The target is an Arm DNA-binding domain-containing protein from Sutterella.

Target sequence: MSKNLSTRKIAALRPREKRYTVTDSHGLTLRVYPSGVKSWCLRISYGGRVTDLSLGRWPEVSLMQARQLARRNRQAPEGVDRRRHPLHPCR

Starting nanobody, numbered sequentially along the chain: QVQLVESGGRLVQTGGSLRLSCAASGDTLGIIYVGWFRQAPGKEREFVAAIFWLGGTPYYADSVAGRFTISRDNAKNTVALQMNSLKPEDTAIYYCAADAIGAGGRLETYWGQGTQVTVSS

Modelled complex:
Amino acid sequence: MSKNLSTRKIAALRPREKRYTVTDSHGLTLRVYPSGVKSWCLRISYGGRVTDLSLGRWPEVSLMQARQLARRNRQAPEGVDRRRHPLHPCR
Amino acid sequence: QVQLVESGGRLVQTGGSLRLSCAASGDTLGIIYVGWFRQAPGKEREFVAAIFWLGGTPYYADSVAGRFTISRDNAKNTVALQMNSLKPEDTAIYYCAADAIGAGGRLETYWGQGTQVTVSS
Repeated sequence: MSKNLSTRKIAALRPREKRYTVTDSHGLTLRVYPSGVKSWCLRISYGGRVTDLSLGRWPEVSLMQARQLARRNRQAPEGVDRRRHPLHPCR
Repeated sequence: QVQLVESGGRLVQTGGSLRLSCAASGDTLGIIYVGWFRQAPGKEREFVAAIFWLGGTPYYADSVAGRFTISRDNAKNTVALQMNSLKPEDTAIYYCAADAIGAGGRLETYWGQGTQVTVSS
């Protein structure tokens, strides 16, 4: 219960002095920056390694859209090497 | 699997403009972002611009910022690169690329076959 976001909860999140993270499900998180920017991050695990991918910013990417991508998040087959991201990892 | 097809590359004069298009098909529901890379003869492939598939936030290499604009077309499955104030050093094969999560949860990068842009003096 306490781990699930709602559009109303996201809109109420306030920036703080330091970046902080709020967790949803399936490896989906929302990072809230001191500037007020809210960015979606998807944590993907495969081959025993973890990487964070940026999905874009709230509200341009809605909670529903971010969750659609997150529901695809499954562990990669064992032995598959880590894929390179040509664009923007979540940092 | 995602298929990417670039179009619009041609010969143009210095100072001219050109619009490239990238059409995505197949399993497009997992696309995270689409971008453009370019490779000139004898040089390494370099990043040009990218856009997040869902939210539309664009990013640009310093060498093209202010001259190029990446956008999604009215159709969700197409990304365009508007190239203005073209210079001879913009001459390259332009490739569309996408990072996507497949239905099986694998993150993969897909590449188009490229479209040639030639900027003459």

Every structure and outcome here is a computed prediction, not a laboratory measurement.

## Candidate 1

The binder's CDR3 residue Ile101 rests against target Ile44 and Arg72, while Ala103 grazes target Arg72 and Arg74. What does I101L + A103E do?

Predicted affinity holds about level, so the starting design stays. Leu101 keeps the packing and an existing backbone hydrogen bond with Arg72 but leaves Ile44. Glu103 forms no salt bridge, which may be why its charge brings no evident benefit.

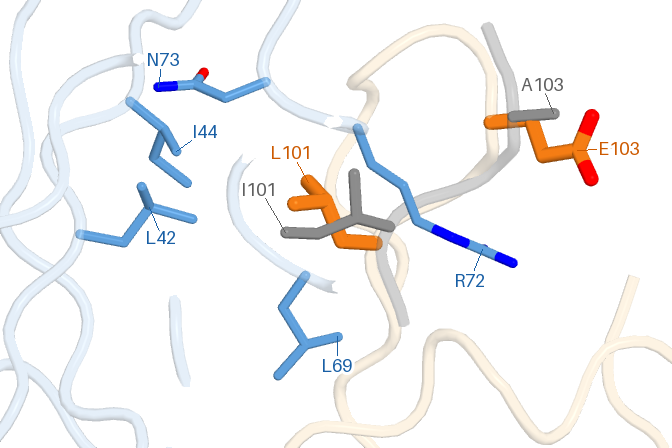
I101L + A103E near target Ile44 and Arg72, with old side chains gray, new ones orange and target residues blue. In every panel, a dashed line is a polar contact in that particular model; the text counts only contacts that most of the models share.

## Candidate 2

Gly35 in CDR1 has no steady partner, and Gly104 in CDR3 only brushes target Arg74. How does G35K + G104N fare?

Predicted affinity rises, and both mutations carry forward. Lys35 lightly meets target His85 and Pro86, and Asn104 skims target Arg72, Gln75 and Pro77. Such faint contacts do not explain the gain.

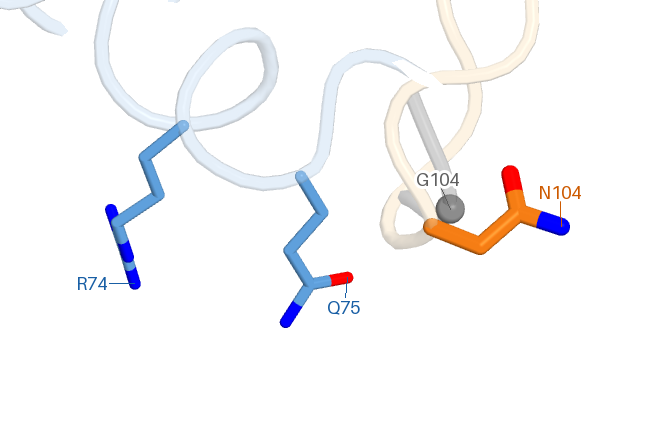
G104N beside target Arg74 and Gln75.

## Candidate 3

In CDR3, Asp99 now lies against target Leu87, and Gly105 grazes target Arg72 and Ala76. What follows from D99G + G105D?

Predicted affinity falls sharply, and the pair is dropped. The binder cannot be placed reliably. Glycine may loosen the loop, or aspartate may crowd a tight turn.

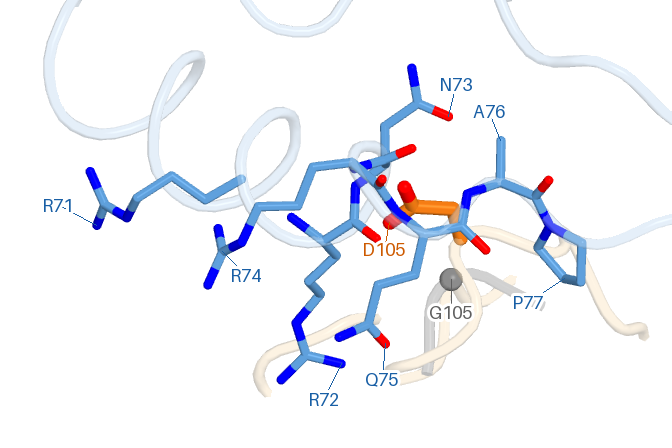
G105D laid onto the earlier design's pose, near target Arg72 and Ala76.

## Candidate 4

Leu107 in CDR3 contacts target Tyr46, Leu53 and Leu87, and its backbone hydrogen-bonds to Tyr46. With binder Asp99 also on Leu87, what happens with D99T + L107H?

The result is a fall in predicted affinity, so neither is kept. Thr99 hardly reaches Leu87, while His107 meets target Ile44 and Leu53 but loses Tyr46 and Leu87. This largely hydrophobic patch may prefer leucine to the more polar histidine.

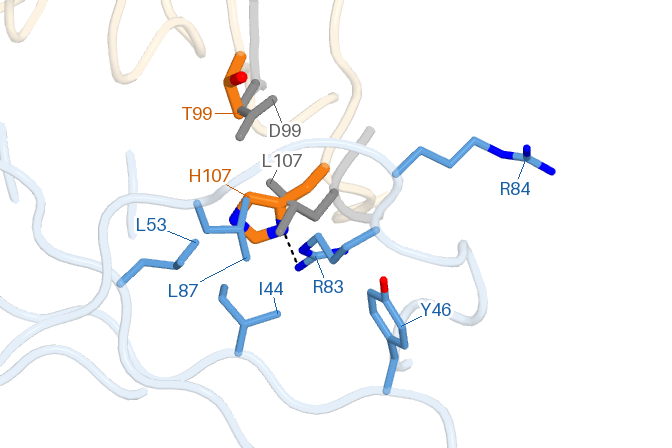
D99T + L107H among target Ile44, Tyr46, Leu53 and Leu87.

## Candidate 5

Binder Asp99 sits on target Leu87, and Asn104 skims target Arg72, Gln75 and Pro77. How does D99L + N104S compare?

Predicted affinity is essentially unchanged, and the best design so far stands. Leu99 settles against target His85 instead, Ser104 brushes only Pro77, and binder Leu107 loses its hydrogen bond to target Tyr46. Gains and losses may cancel.

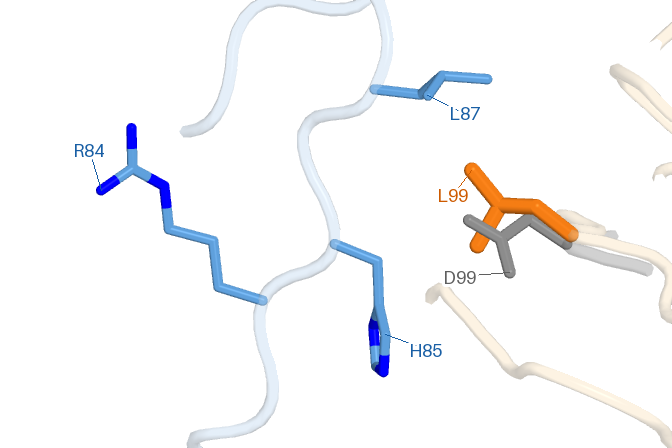
D99L near target Arg84, His85 and Leu87.

## Candidate 6

Tyr59 in CDR2 leans on target His88, while Gly102 in CDR3 just reaches target Arg72. What does Y59I + G102R bring?

It brings a steep fall in predicted affinity and is discarded. No dependable binding geometry emerges. Removing the aromatic ring beside His88 could be responsible, as could placing a positive charge near Arg72.

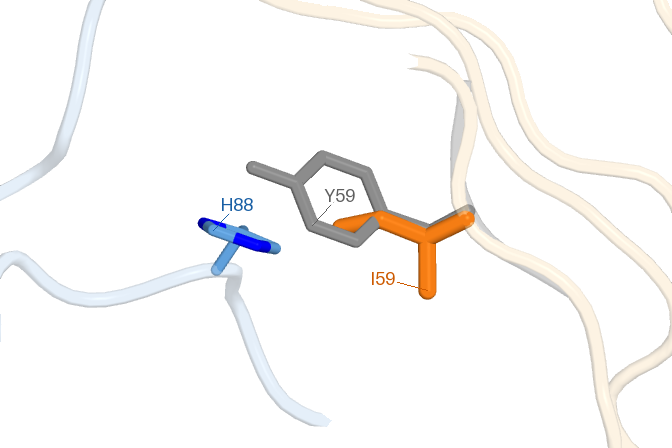
Y59I overlaid on the earlier design's pose, beside target His88.

## Candidate 7

Phe52 in CDR2 covers target Ser54, Leu55, Gly56 and His88, and binder Ile101 holds target Arg72 through packing and a backbone hydrogen bond. What comes of F52Y + I101W?

Predicted affinity falls a long way, and both are rejected. The modelled complex is too uncertain to assign contacts. Both side chains grow, so either might overfill its site.

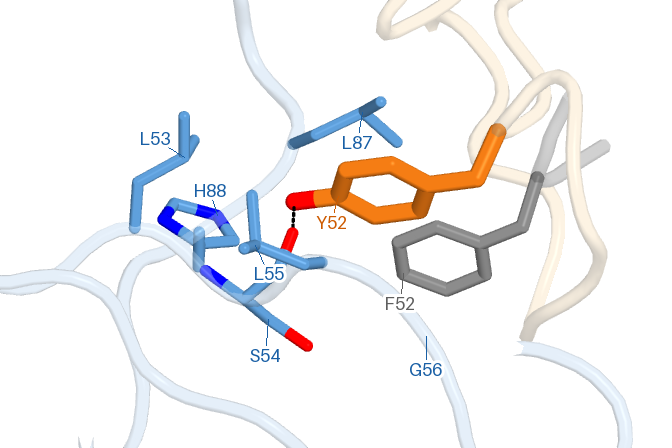
F52Y with target Ser54, Leu55, Gly56 and His88.

## Candidate 8

Ile31 in CDR1 and Gly102 in CDR3 make glancing contact with target Leu69 and Arg72, respectively. What is the effect of I31F + G102D?

Predicted affinity stays about the same, and neither is adopted. Both contacts remain marginal, and binder Leu107 loses its hydrogen bond to target Tyr46. The new ring and charge probably sit too far out to contribute.

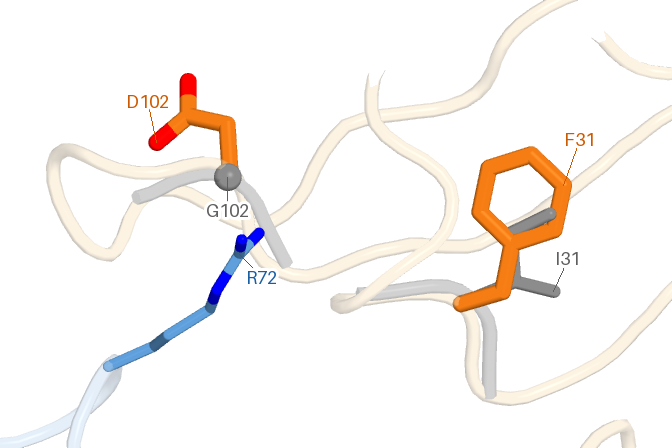
I31F + G102D with target Arg72.

## Candidate 9

Gly30 in CDR1 brushes target Leu69 and Arg72, and binder Tyr59 rests on target His88. Where does G30D + Y59S lead?

Predicted affinity falls sharply, so the pair is set aside. The binder's placement is uncertain. A second large loss involving Tyr59 suggests that its ring matters, although each came with another mutation.

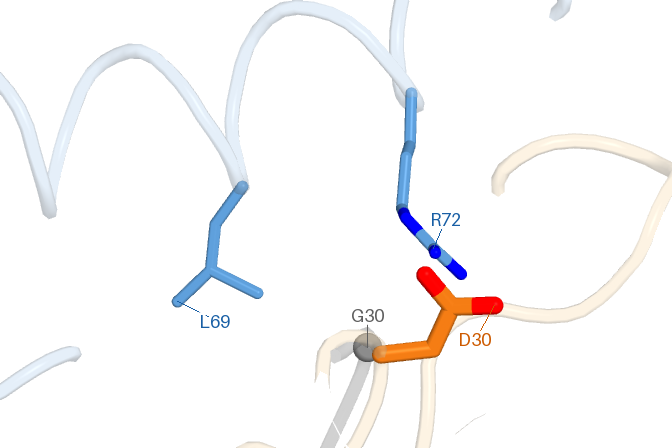
G30D superimposed on the earlier design's pose, near target Leu69 and Arg72.

## Candidate 10

Gly55 in CDR2 skims target Glu60 and Val61, and binder Gly105 grazes target Arg72 and Ala76. How does G55E + G105L turn out?

A large fall in predicted affinity rules it out. With no trustworthy arrangement to inspect, the reasons are tentative: Glu55 may repel Glu60, or the loop may need glycine's flexibility at 105.

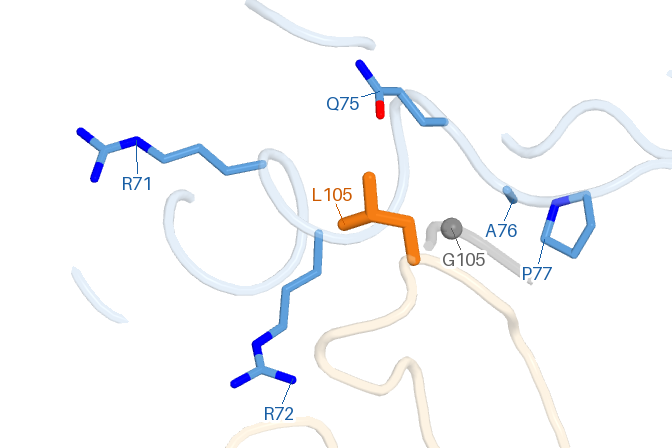
G105L near target Arg72, Gln75 and Ala76.

## Candidate 11

Binder Asp99 contacts target Leu87, while Thr109, late in CDR3, scarcely reaches target Arg84. What does D99L + T109V do?

Predicted affinity rises, making this the best design so far. Leu99 lies against target Leu53 and Leu87, and Val109 against target His85. Binder Lys35 gains a hydrogen bond to the backbone of target Pro86, though Leu107 loses its bond to target Tyr46.

Added hydrophobic packing is a plausible cause. D99L gave no net gain alongside N104S, so adding Val109 or retaining Asn104 seems to matter.

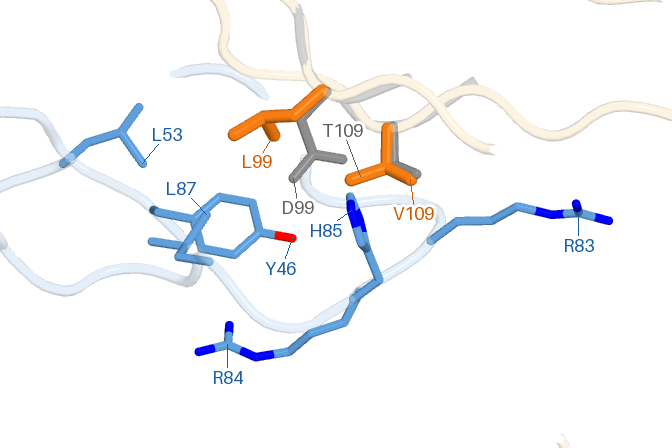
D99L + T109V among target Leu53, His85 and Leu87.

## Candidate 12

Binder Leu107 now rests on target Ile44 and Tyr46, with Gly105 still brushing target Arg72 and Ala76. What happens with G105K + L107T?

Predicted affinity falls, and neither carries forward. Lys105 lies along target Arg72 and Arg74, Thr107 keeps both partners, and binder Val109 also reaches Tyr46. Losing glycine's flexibility or leucine's larger nonpolar surface may outweigh the added contacts.

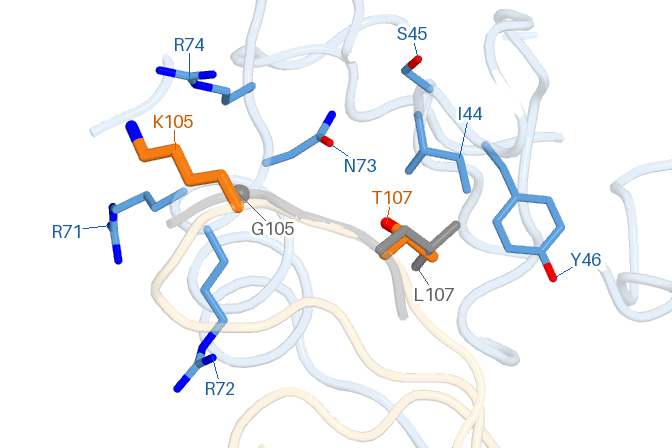
G105K + L107T with target Ile44, Tyr46, Arg72 and Arg74.

## Candidate 13

Binder Gly105 lightly meets target Arg72 and Ala76, and its neighbor Arg106 skims target Pro77 and Glu78. How does G105V + R106Y fare?

This pair lowers predicted affinity and is dropped. Val105 presses against target Asn73, while Tyr106 grazes target Pro77 and Val80. Branched valine may resist a backbone shape that glycine allows, though removing the charge near Glu78 could also contribute.

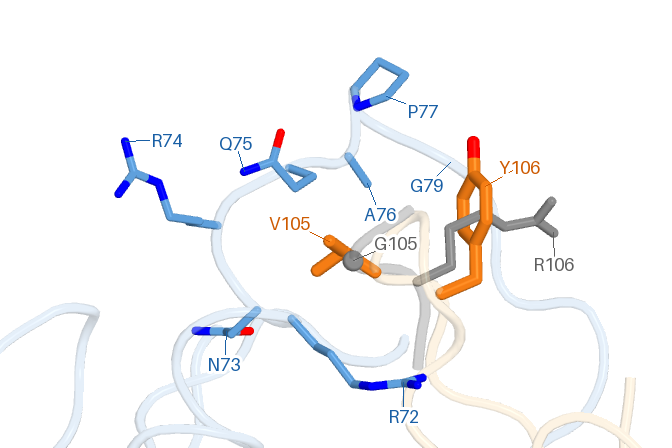
G105V + R106Y near target Asn73, Ala76 and Pro77.

## Candidate 14

Ile32 in CDR1 nestles among target Leu53, Leu55 and Leu69, and binder Gly102 just reaches target Arg72. What follows from I32V + G102T?

Predicted affinity rises, and both mutations are kept. Val32 retains Leu53 and Leu55 but gives up Leu69, and Thr102 still only brushes Arg72. The contacts offer no clear explanation.

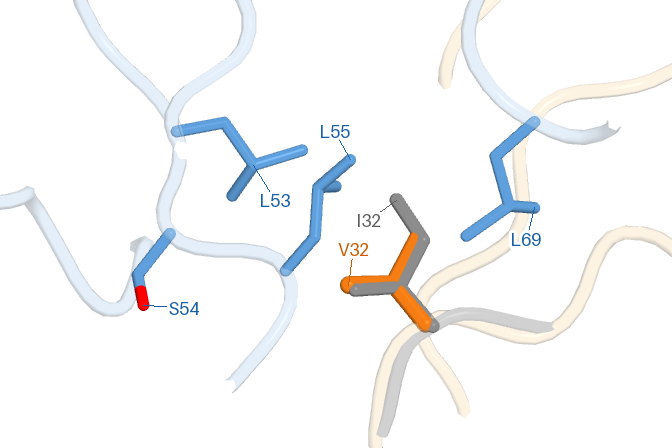
I32V beside target Leu53, Leu55 and Leu69.

## Candidate 15

Binder Ala103 and Gly105 both graze target Arg72, and Gly105 also skims target Arg74. What is the effect of A103M + G105L?

Predicted affinity falls steeply, so the best design so far stands. Both new side chains lie against Arg72, and Leu105 against Arg74 too, but binder Tyr33 loses its packing with target Leu87. Extra bulk in CDR3 may shift the binder at the expense of contacts elsewhere.

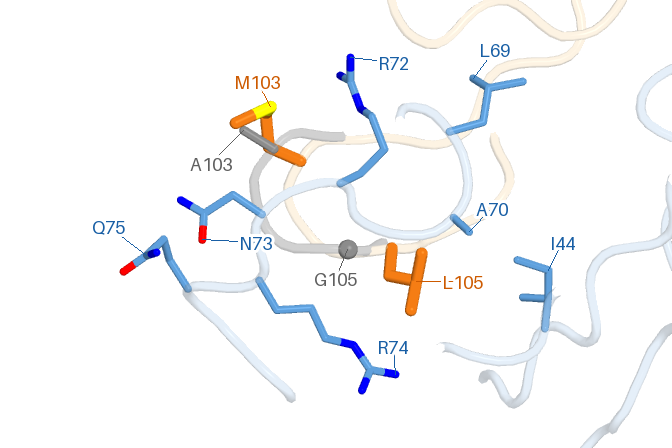
A103M + G105L near target Arg72, Asn73 and Arg74.

## Candidate 16

Binder Phe52 spans target Ser54 to Gly56 and His88, while Thr102 brushes target Arg72. How does F52N + T102D compare?

Predicted affinity falls, and the pair is discarded. Asn52 trades the ring's packing for a hydrogen bond to the backbone of target Leu55, and Asp102 remains peripheral. The polar bond probably cannot replace a broad aromatic surface.

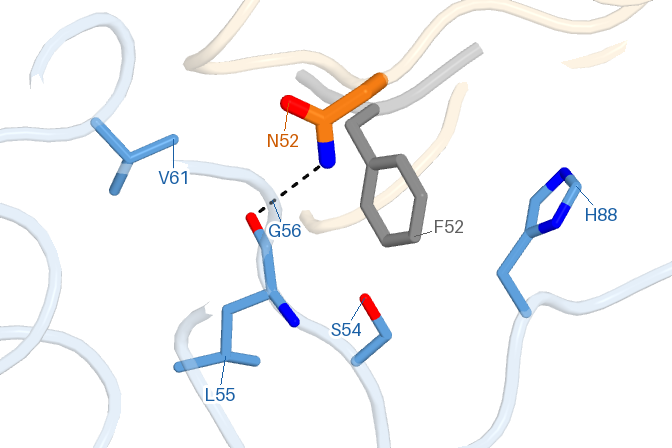
F52N with target Ser54, Leu55, Gly56 and His88.

## Candidate 17

Binder Lys35 leans on target His85 and hydrogen-bonds to the backbone of target Pro86, and Phe52 covers target Ser54 to Gly56 and His88. What comes of K35G + F52N?

A fall in predicted affinity follows, so neither is kept. Gly35 has no steady contact, and Asn52 bonds to the Ser54 backbone.

Binder Tyr33 moves a hydrogen bond from Pro86 to Ser54, and framework Phe37 and Phe47 settle onto Pro86. Meanwhile binder Leu99 and Leu107 lose target Leu53 and Tyr46, respectively. The lost ring is a shared suspect with candidate 16, though neither isolates it.

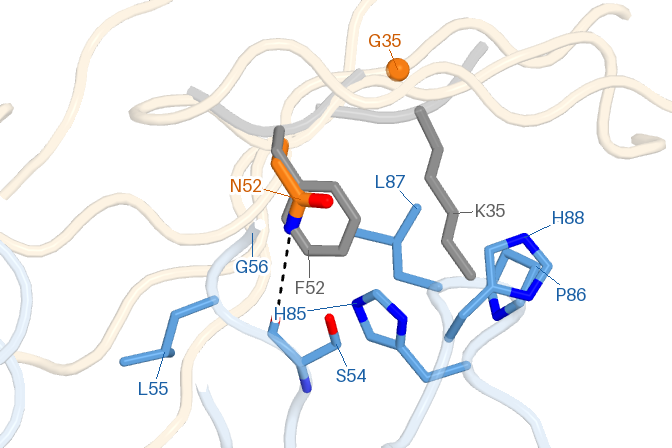
K35G + F52N near target Ser54, His85 and Pro86.

## Candidate 18

Binder Ile101 sits against target Ile44 and Arg72, with a backbone hydrogen bond to the latter, which binder Thr102 only grazes. Where does I101Q + T102Q lead?

Predicted affinity falls sharply, and both are rejected. Gln101 keeps its hold on Arg72 and adds hydrogen bonds to the target backbone at Leu69 and Arg72. The Gln102 backbone also bonds to Arg72, and binder Arg106 gains packing with target Pro77.

However, position 101 leaves Ile44, and binder Leu54 leaves Leu69. Polar groups must shed water to bond, so the new bonds may not repay the lost hydrophobic contact.

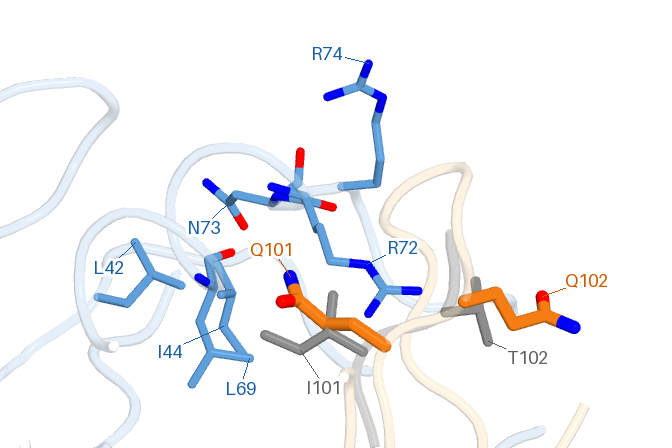
I101Q + T102Q among target Ile44, Leu69 and Arg72.

## What the predictions favor

The best design overall is candidate 14, carrying I32V + G35K + D99L + G102T + G104N + T109V. Its predicted affinity is far above that of the starting design, and its interface is modelled with confidence.

Final sequence: QVQLVESGGRLVQTGGSLRLSCAASGDTLGIVYVKWFRQAPGKEREFVAAIFWLGGTPYYADSVAGRFTISRDNAKNTVALQMNSLKPEDTAIYYCAALAITANGRLEVYWGQGTQVTVSS

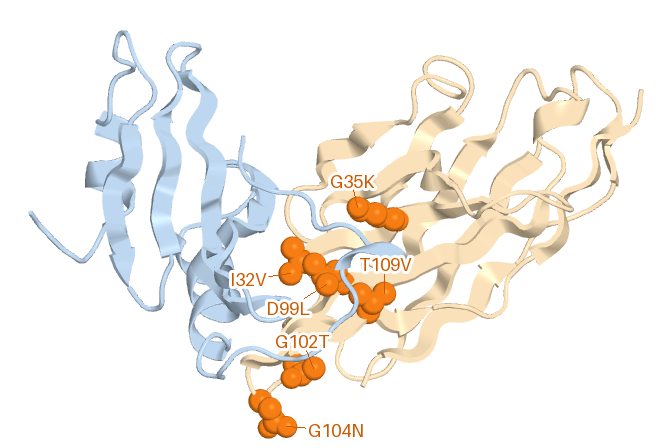
The final complex, with the target pale blue, the binder pale orange and side chains that differ from the start as orange spheres.

The predictions favor aliphatic side chains on the target's hydrophobic surface. Binder Val32 covers target Leu53 and Leu55, Leu99 bridges target Leu53, His85 and Leu87, and Leu54 meets target Val61, Gln65 and Leu69. Binder Ile101 and Leu107 share target Ile44 and reach target Arg72 and Tyr46, respectively.

Around the target loop from His85 to His88, they favor aromatic rings: binder Tyr33, Phe37, Tyr59 and Phe52, which also covers the target strand at Ser54 to Gly56. Binder Val109 and Lys35 add packing at target His85. Polar anchors include hydrogen bonds from Tyr33 and Lys35 to that loop's backbone and a salt bridge from binder Asp27 to target Arg72.

Because mutations came in pairs, advice on single positions is inference. The predictions argue against replacing binder Phe52 or Tyr59, putting polar residues at 101 or 107, or enlarging 101 to tryptophan. They also favor keeping Gly105, since every candidate that replaces it loses predicted affinity, even when the new side chain adds contacts.